# Interface edits in a minibinder designed against a Pedobacter MazF-like toxin

The starting design was an 81-residue helical minibinder directed at a PemK-like, MazF-like toxin from a type II toxin-antitoxin system of Pedobacter. All structures and binding outcomes described here were computed, and none was measured.

Target sequence: MNNPNIEANKGDILWSNNNLNKSGRTAHYMVFMKPYDKHYFVGAMITHSKKFDNLPLEESYLKKTDSFGKGHKVVYDNSLVVSQPLFKKLDWQPFEKVGELTAEGIAFIEKHILGSAPGFYYDNV

Starting binder sequence: SSNYSEEEKEEIAKIIIILKREIKKLRKEGDPENEAIINFLESLQYILLKMLGFDDDEIAQLSEVFLNMPDEEYLKMLKQA

Folding the sequences together gives this model.
């Protein structure tokens, strides 16, 4: 069932600065991958940190321009992805789409992040 | 970083672990009235993680992704500051 409160497509890079909300208070970037249920979506956290065995991304995994030909706010900049998937509560909204993965980038996330054994935080609901 | 001795960093890390345990316990209880307490503890944890030298990206990972990691393993992550 679609969640009417989330307008995101697979591979969208989302950002939220919701200092008024608890979860996600520290600004960070999430790749939206799929809805999970009415409370959660599944994604991957984008980072610039080389710590924690984060996986390097390739420049070809992130689109440079949006559908209007304007540069995305978030483009490849020596980007990495956290190797564990993240289940994110929808109360992380409001969020902004700030970038997009290419088809190759999406395939990389599906293969290496969504297929890995979970080492994730998850609220039982 | 050069601001704290290794001994001081170890003490800071111990406090972070105590906060991690308490936050996890309160979240598992699921009581909405715990939200204010959780927010306070998370704010303290953020300050302590900044004192260890982590940036916001790294703190997001430590707080969101690694929260359920066993304390011994989490401590190893904290030593990567």
């Amino acid at each position: 069932m679609n969640n009417p409160n989330i307008e995101a497509n697979k591979g969208d890079i989302l950002w939220s600065n919701n200092n008024l909300n608890k979860s996600g208070r520290t600004a960070h970037y999430m790749v939206f991958m799929k809805p999970y249920d009415k409370h959660y979506f599944v994604g991957a956290m984008i980072t610039h940190s080389k710590k924690f065995d984060n996986l390097p991304l390739e420049e070809s995994y992130l689109k440079k321009t949006d559908s209007f030909g304007k540069g995305h706010k978030v483009v490849y900049d020596n980007s990495l992805v956290v190797s564990q998937p993240l289940f994110k509560k929808l109360d992380w909204q409001p969020f902004e789409k700030v970038g997009e993965l290419t088809a190759e980038g999406i395939a990389f996330i599906e293969k290496h992040i969504l297929g890995s054994a979970p080492g994730f935080y998850y609220d039982n609901v | 970083s050069s601001n704290y001795s290794e001994e001081e960093k170890e003490e800071i890390a111990k406090i972070i672990i105590i906060l991690k345990r308490e936050i996890k316990k309160l979240r598992k209880e699921g009581d909405p009235e715990n939200e204010a307490i959780i927010n306070f503890l998370e704010s303290l944890q953020y300050i302590l993680l900044k004192m260890l030298g982590f940036d916001d990206d790294e703190i997001a990972q430590l707080s969101e992704v690694f929260l359920n990691m066993p304390d011994e393993e989490y401590l190893k992550m904290l030593k990567q500051a």

The binder lay mainly across target loops, making most of its contacts through helix 3. On that helix, D57 and E58 met the target stretch from T47 to F52, and A60 sat against target T26, H28 and M45. Binder Q61 hydrogen-bonded to target N54, binder V65 rested on target M45, V82 and Q84, and binder E64 formed a salt bridge with target K88. Binder F54, L62, F66, M77 and Q80 gathered around the ring of target F52.

## 1. D57A and E58S

With D57A and E58S, the variant was a far poorer predicted binder than the start and could not be docked reliably. Binder D57 had hydrogen-bonded to the backbone of target H48, while E58 had bonded to target S49 and formed a salt bridge with K51. Removing both carboxylates probably released this loop, although the two effects could not be separated.

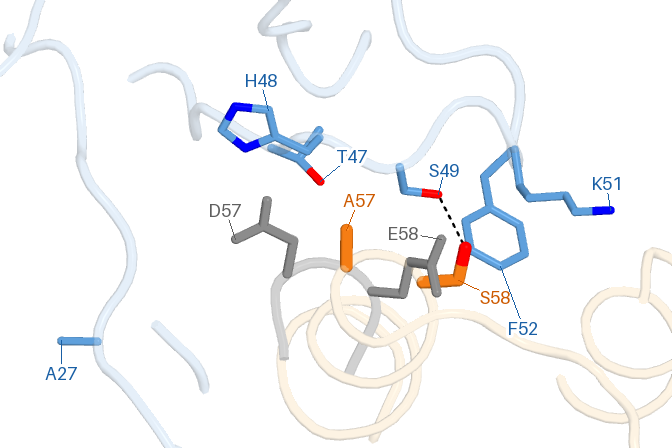
Binder edits E58S and D57A near target H48, S49 and K51, with old side chains in gray, new ones in orange and target residues in blue. Throughout, dashed lines are the polar contacts of just the one model drawn; a bond that most other predictions lack is treated as absent in the text.

## 2. L62T and E64Q

L62T and E64Q gave a poorer predicted binder. Binder T62 still touched target F52, but threonine offers an aromatic ring less nonpolar surface than leucine. Binder Q64 exchanged the salt bridge to target K88 for hydrogen bonds with H28, K88 and the T26 backbone. Either edit could have caused the decline.

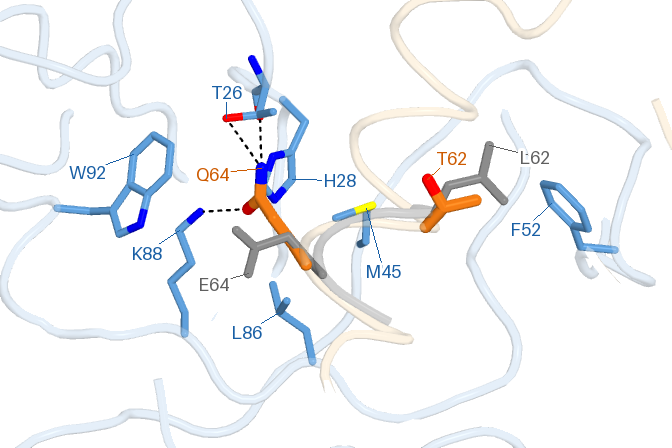
Binder edits E64Q and L62T with target T26, H28, F52 and K88.

## 3. R27Q, E58D, F66Y and N68G

The combination of R27Q, E58D, F66Y and N68G left predicted binding about the same and was not kept. Binder D58 preserved the hydrogen bond to target S49 and the salt bridge to K51, suggesting that a shorter acid could serve here. Binder Y66 stayed against target F52, and positions 27 and 68 made little contact before or after.

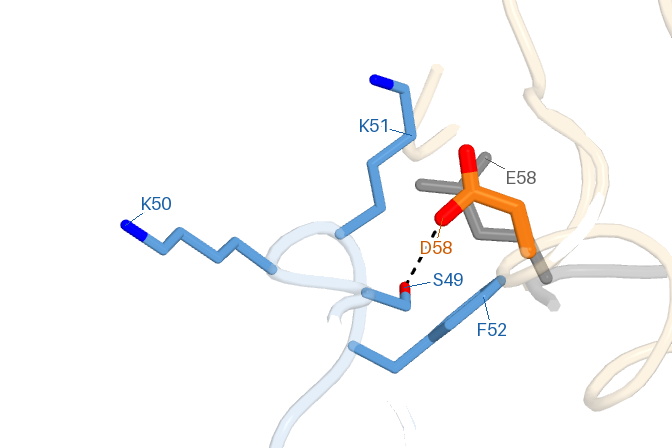
Binder edit E58D beside target S49, K51 and F52.

## 4. E42H and Q61N

A far poorer predicted binder, with no dependable binding mode, resulted from E42H and Q61N. Binder E42, on helix 2, had only grazed target K22 and R25, whereas Q61 had lain against target F52 and V82 and bonded to N54. Asparagine retains the amide but is a methylene shorter, so lost reach was the likelier explanation.

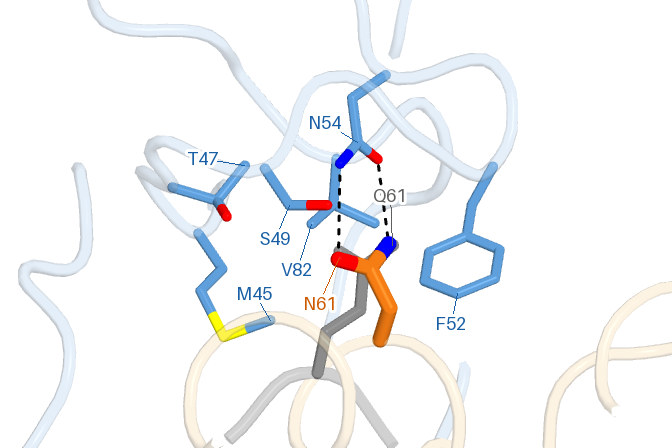
Binder edit Q61N among target F52, N54 and V82.

## 5. R27L, E42Q, F54Y and E58P

The variant carrying R27L, E42Q, F54Y and E58P was a much poorer predicted binder, and its placement was uncertain. Proline at binder position 58 could not replace the bonds to target S49 and K51, and may have distorted helix 3. F54Y also added a hydroxyl to a ring that had touched target F52. The other edited positions had been peripheral.

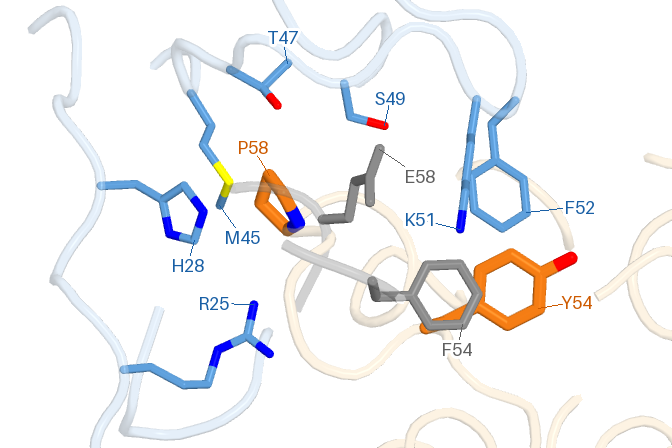
Binder edits E58P and F54Y near target S49, K51 and F52.

## 6. E64Q and F66Y

E64Q and F66Y produced a better predicted binder, which became the best design so far. Binder Q64 again hydrogen-bonded to target H28, K88 and the T26 backbone, while Y66 shifted from target F52 to Q84. An amide both donates and accepts hydrogen bonds, which may suit this mixed site better than a carboxylate. Neither edit was tested alone, but the result cast suspicion on L62T in variant 2.

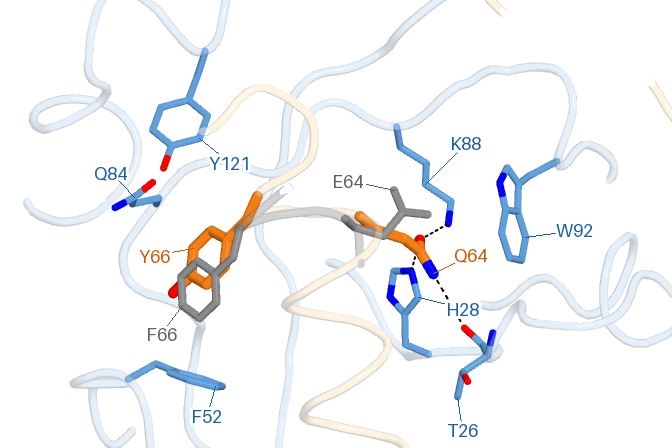
Binder edits E64Q and F66Y with target T26, H28, Q84 and K88.

## 7. E35M, E42S and E58R

E35M, E42S and E58R made a far poorer predicted binder than the best design so far, without a credible docked position. Arginine at binder position 58 would face target K51 with a like charge. E42S also removed a salt bridge that binder E42 now made with target R25. Binder E35 had had no stable contact.

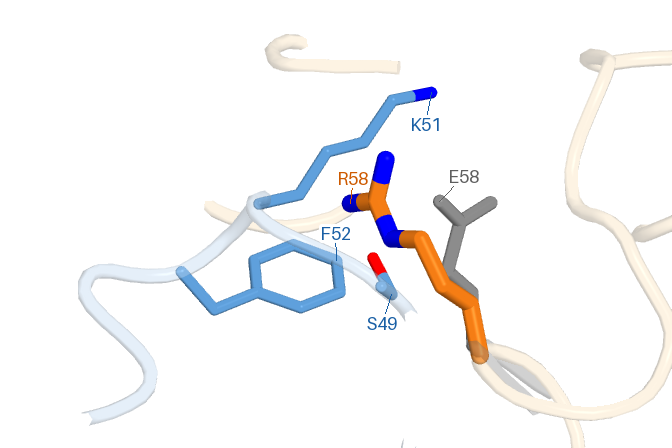
Binder edit E58R near target S49, K51 and F52, with the variant superimposed on the earlier design's pose.

## 8. F54V, M77R and A81G

Together, F54V, M77R and A81G yielded a much poorer predicted binder. Binder V54 lost the contact that phenylalanine had made with target F52. Binder R77, on helix 4, still touched that ring but brought a charge into a largely nonpolar cluster. A new backbone hydrogen bond from binder G81 to target K51 evidently did not compensate.

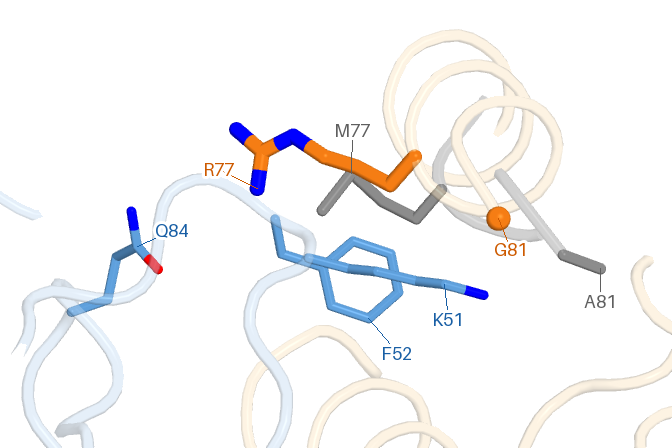
Binder edits M77R and A81G near target K51, F52 and Q84.

## 9. F54W, P70F and E73M

With F54W, P70F and E73M, the design was a far poorer predicted binder and lacked a reliable pose. Tryptophan may have been too bulky for the space binder F54 had filled beside target F52. Binder P70 had rested on target F120, which E73 had brushed, and replacing the proline could also have reshaped its loop.

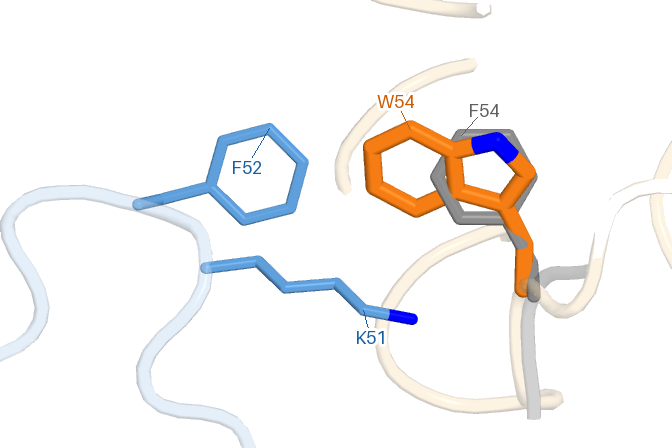
Binder edit F54W beside target K51 and F52.

## 10. E42Y, S63T and N68G

A better predicted binder came from E42Y, S63T and N68G, and all were carried forward. Binder Y42 lay against target R25 in place of the salt bridge, and binder N39 gained a hydrogen bond to the same arginine. Aromatic rings often pair well with arginine, which may have helped. Binder T63 lightly touched target G24 and R25, and G68 remained marginal near target F120, D123 and N124.

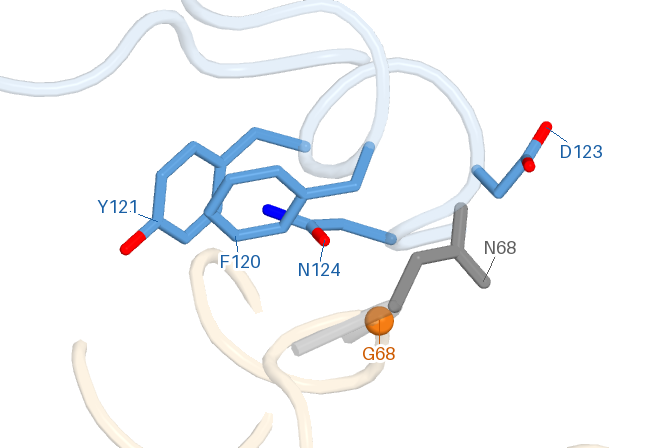
Binder edit N68G near target F120, Y121, D123 and N124.

## 11. R27L, I59A and L62A

R27L, I59A and L62A gave a far poorer predicted binder. On helix 1, L27 touched target Y122, where R27 had sat near the like charge of target K89. However, binder A62 no longer reached target F52, and A59 lost a faint contact with target G24 and T26. The binder shifted, and its N39 and Y42 let go of target R25. Trimming helix 3 probably outweighed any electrostatic relief.

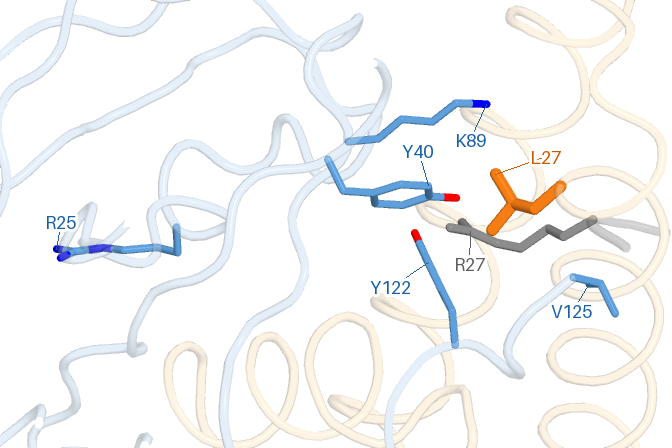
Binder edit R27L near target R25, K89 and Y122.

## 12. R27M and S43G

After R27M and S43G, the variant was neither a better nor a poorer predicted binder, and it was set aside. Binder M27 removed the positive charge near target K89 but found no steady partner, while G43 only skimmed target G24. Removing the repulsion was apparently not enough in this pairing.

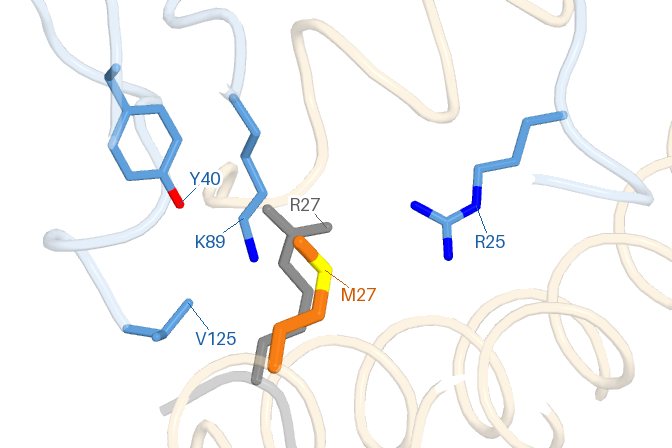
Binder edit R27M near target R25, Y40 and K89.

## 13. N39Q, T63N, Q64Y and A81D

The set N39Q, T63N, Q64Y and A81D was a poorer predicted binder. Binder Y64 leaned on target H28, M45 and W92 but lacked glutamine's hydrogen bonds, and Q39 lost the bond to target R25. Binder N63 and D81 made little or no contact. The missing polar interactions plausibly mattered more than the added aromatic surface.

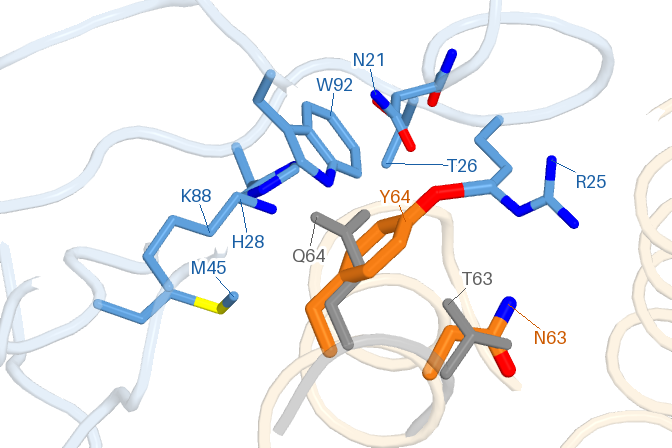
Binder edits Q64Y and T63N with target T26, H28, M45, K88 and W92.

## 14. R27V and Q61H

R27V with Q61H also made a poorer predicted binder. Binder V27 touched target D123, and H61 stayed against target F52 and V82 but no longer bonded to N54. As in variant 4, the result suggested that the length and amide of binder Q61 were hard to replace.

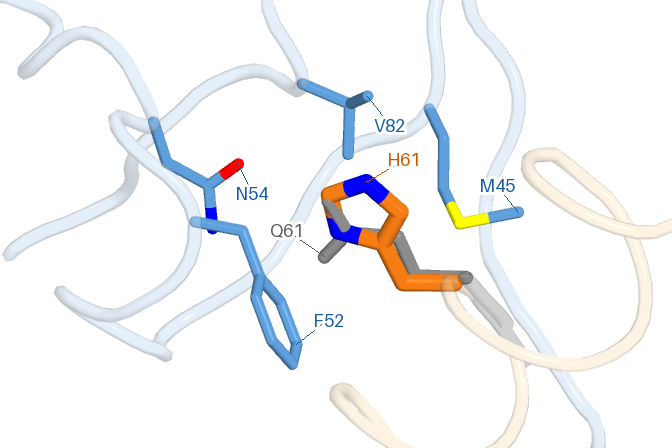
Binder edit Q61H among target F52, N54 and V82.

## 15. K20R, R27D, Y74F and M77L

K20R, R27D, Y74F and M77L gave a better predicted binder, the new best design so far. Binder D27 turned the repulsion with target K89 into a salt bridge and hydrogen-bonded to target Y121 and Y122. Binder L77 kept the contact with target F52, while R20 and F74 stayed off the interface. The charge reversal was the most plausible contributor, though it was not isolated.

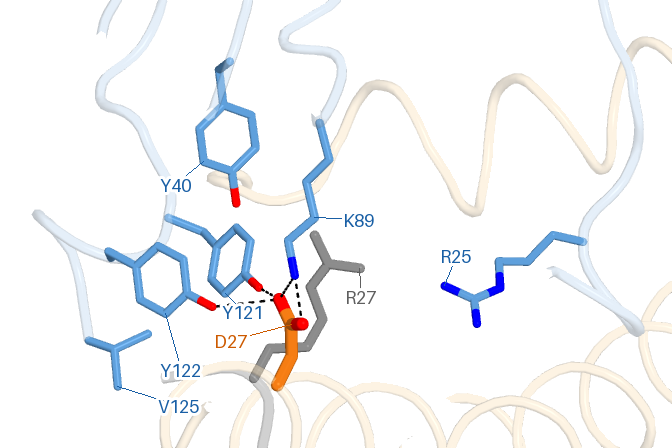
Binder edit R27D with target K89, Y121 and Y122.

## 16. K28L, E58Y, A60I and L67M

The variant with K28L, E58Y, A60I and L67M was a far poorer predicted binder and could not be placed with confidence. Binder position 58 again lost the acid that paired with target K51, and I60 may have crowded target T26, H28 and M45. The other edits altered binder K28 and L67, which had touched target Y122 and Y121, respectively.

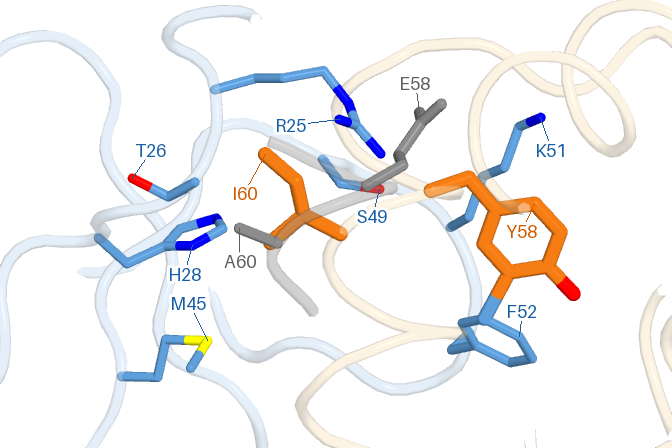
Binder edits E58Y and A60I near target T26, H28, M45, S49 and K51.

## 17. Y42E, Q64E and L77F

Y42E, Q64E and L77F resulted in a poorer predicted binder. The restored glutamates formed salt bridges with target R25 and K88, but binder position 64 lost its hydrogen bonds to target T26 and H28, and binder N39 lost those to target N21 and R25. Binder F77 still touched target F52. Salt bridges seemed less useful here than the hydrogen bonds they displaced.

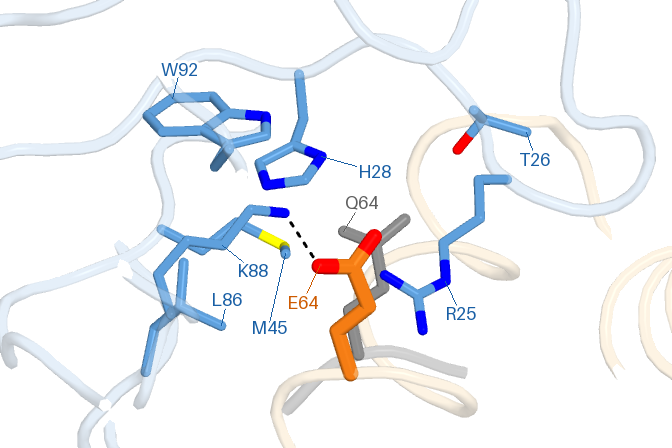
Binder edit Q64E with target T26, H28 and K88.

## 18. A60N and L67F

A60N and L67F led to a poorer predicted binder. Binder N60 gained a hydrogen bond to target T26, but Q64 lost its bond to that residue's backbone, perhaps because the larger neighbor intruded. Binder F67 touched target Y122, whereas leucine had met Y121.

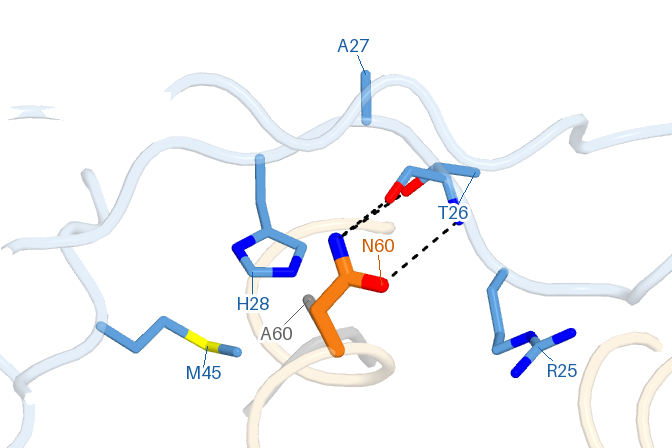
Binder edit A60N beside target T26, H28 and M45.

## The best design and what the target wants

Variant 15 was the best overall, a far better predicted binder than the start, with a confidently modelled interface. It carried K20R, R27D, E42Y, S63T, E64Q, F66Y, N68G, Y74F and M77L.

Final binder sequence: SSNYSEEEKEEIAKIIIILRREIKKLDKEGDPENEAIINFLYSLQYILLKMLGFDDDEIAQLTQVYLGMPDEEFLKLLKQA

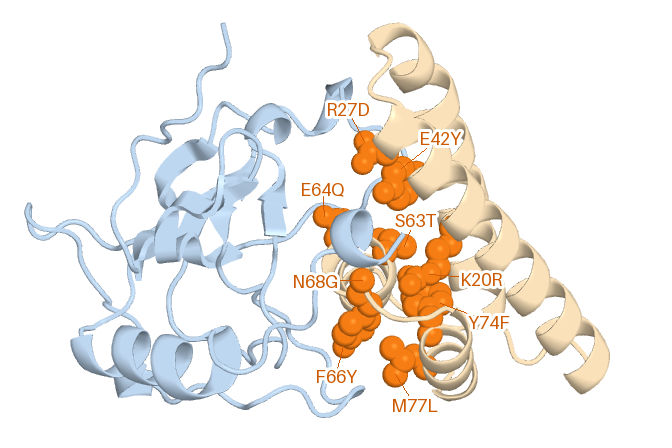
The whole final complex, with the target in pale blue, the binder in pale orange and side chains that differ from the start as orange spheres.

Because edits came in groups, preferences at single positions remained inferences. The predictions favored an interface carried by binder helix 3, with D57 at the target H48 backbone, an acid at 58 for target S49 and K51, and a small alanine at 60. They favored glutamine at binder position 61 to reach target N54, and at 64 to bond with target T26, H28 and K88.

Around target F52, the predictions favored a well-fitted nonpolar cluster of binder F54, L62 and leucine or methionine at 77. At the edges, they favored binder D27 facing target K89, Y121 and Y122, with binder N39 and Y42 against target R25.

The changes to avoid, on these predictions, were removing the acid at binder position 58, replacing F54 or Q61, shrinking L62, enlarging A60 and placing a charge at 77.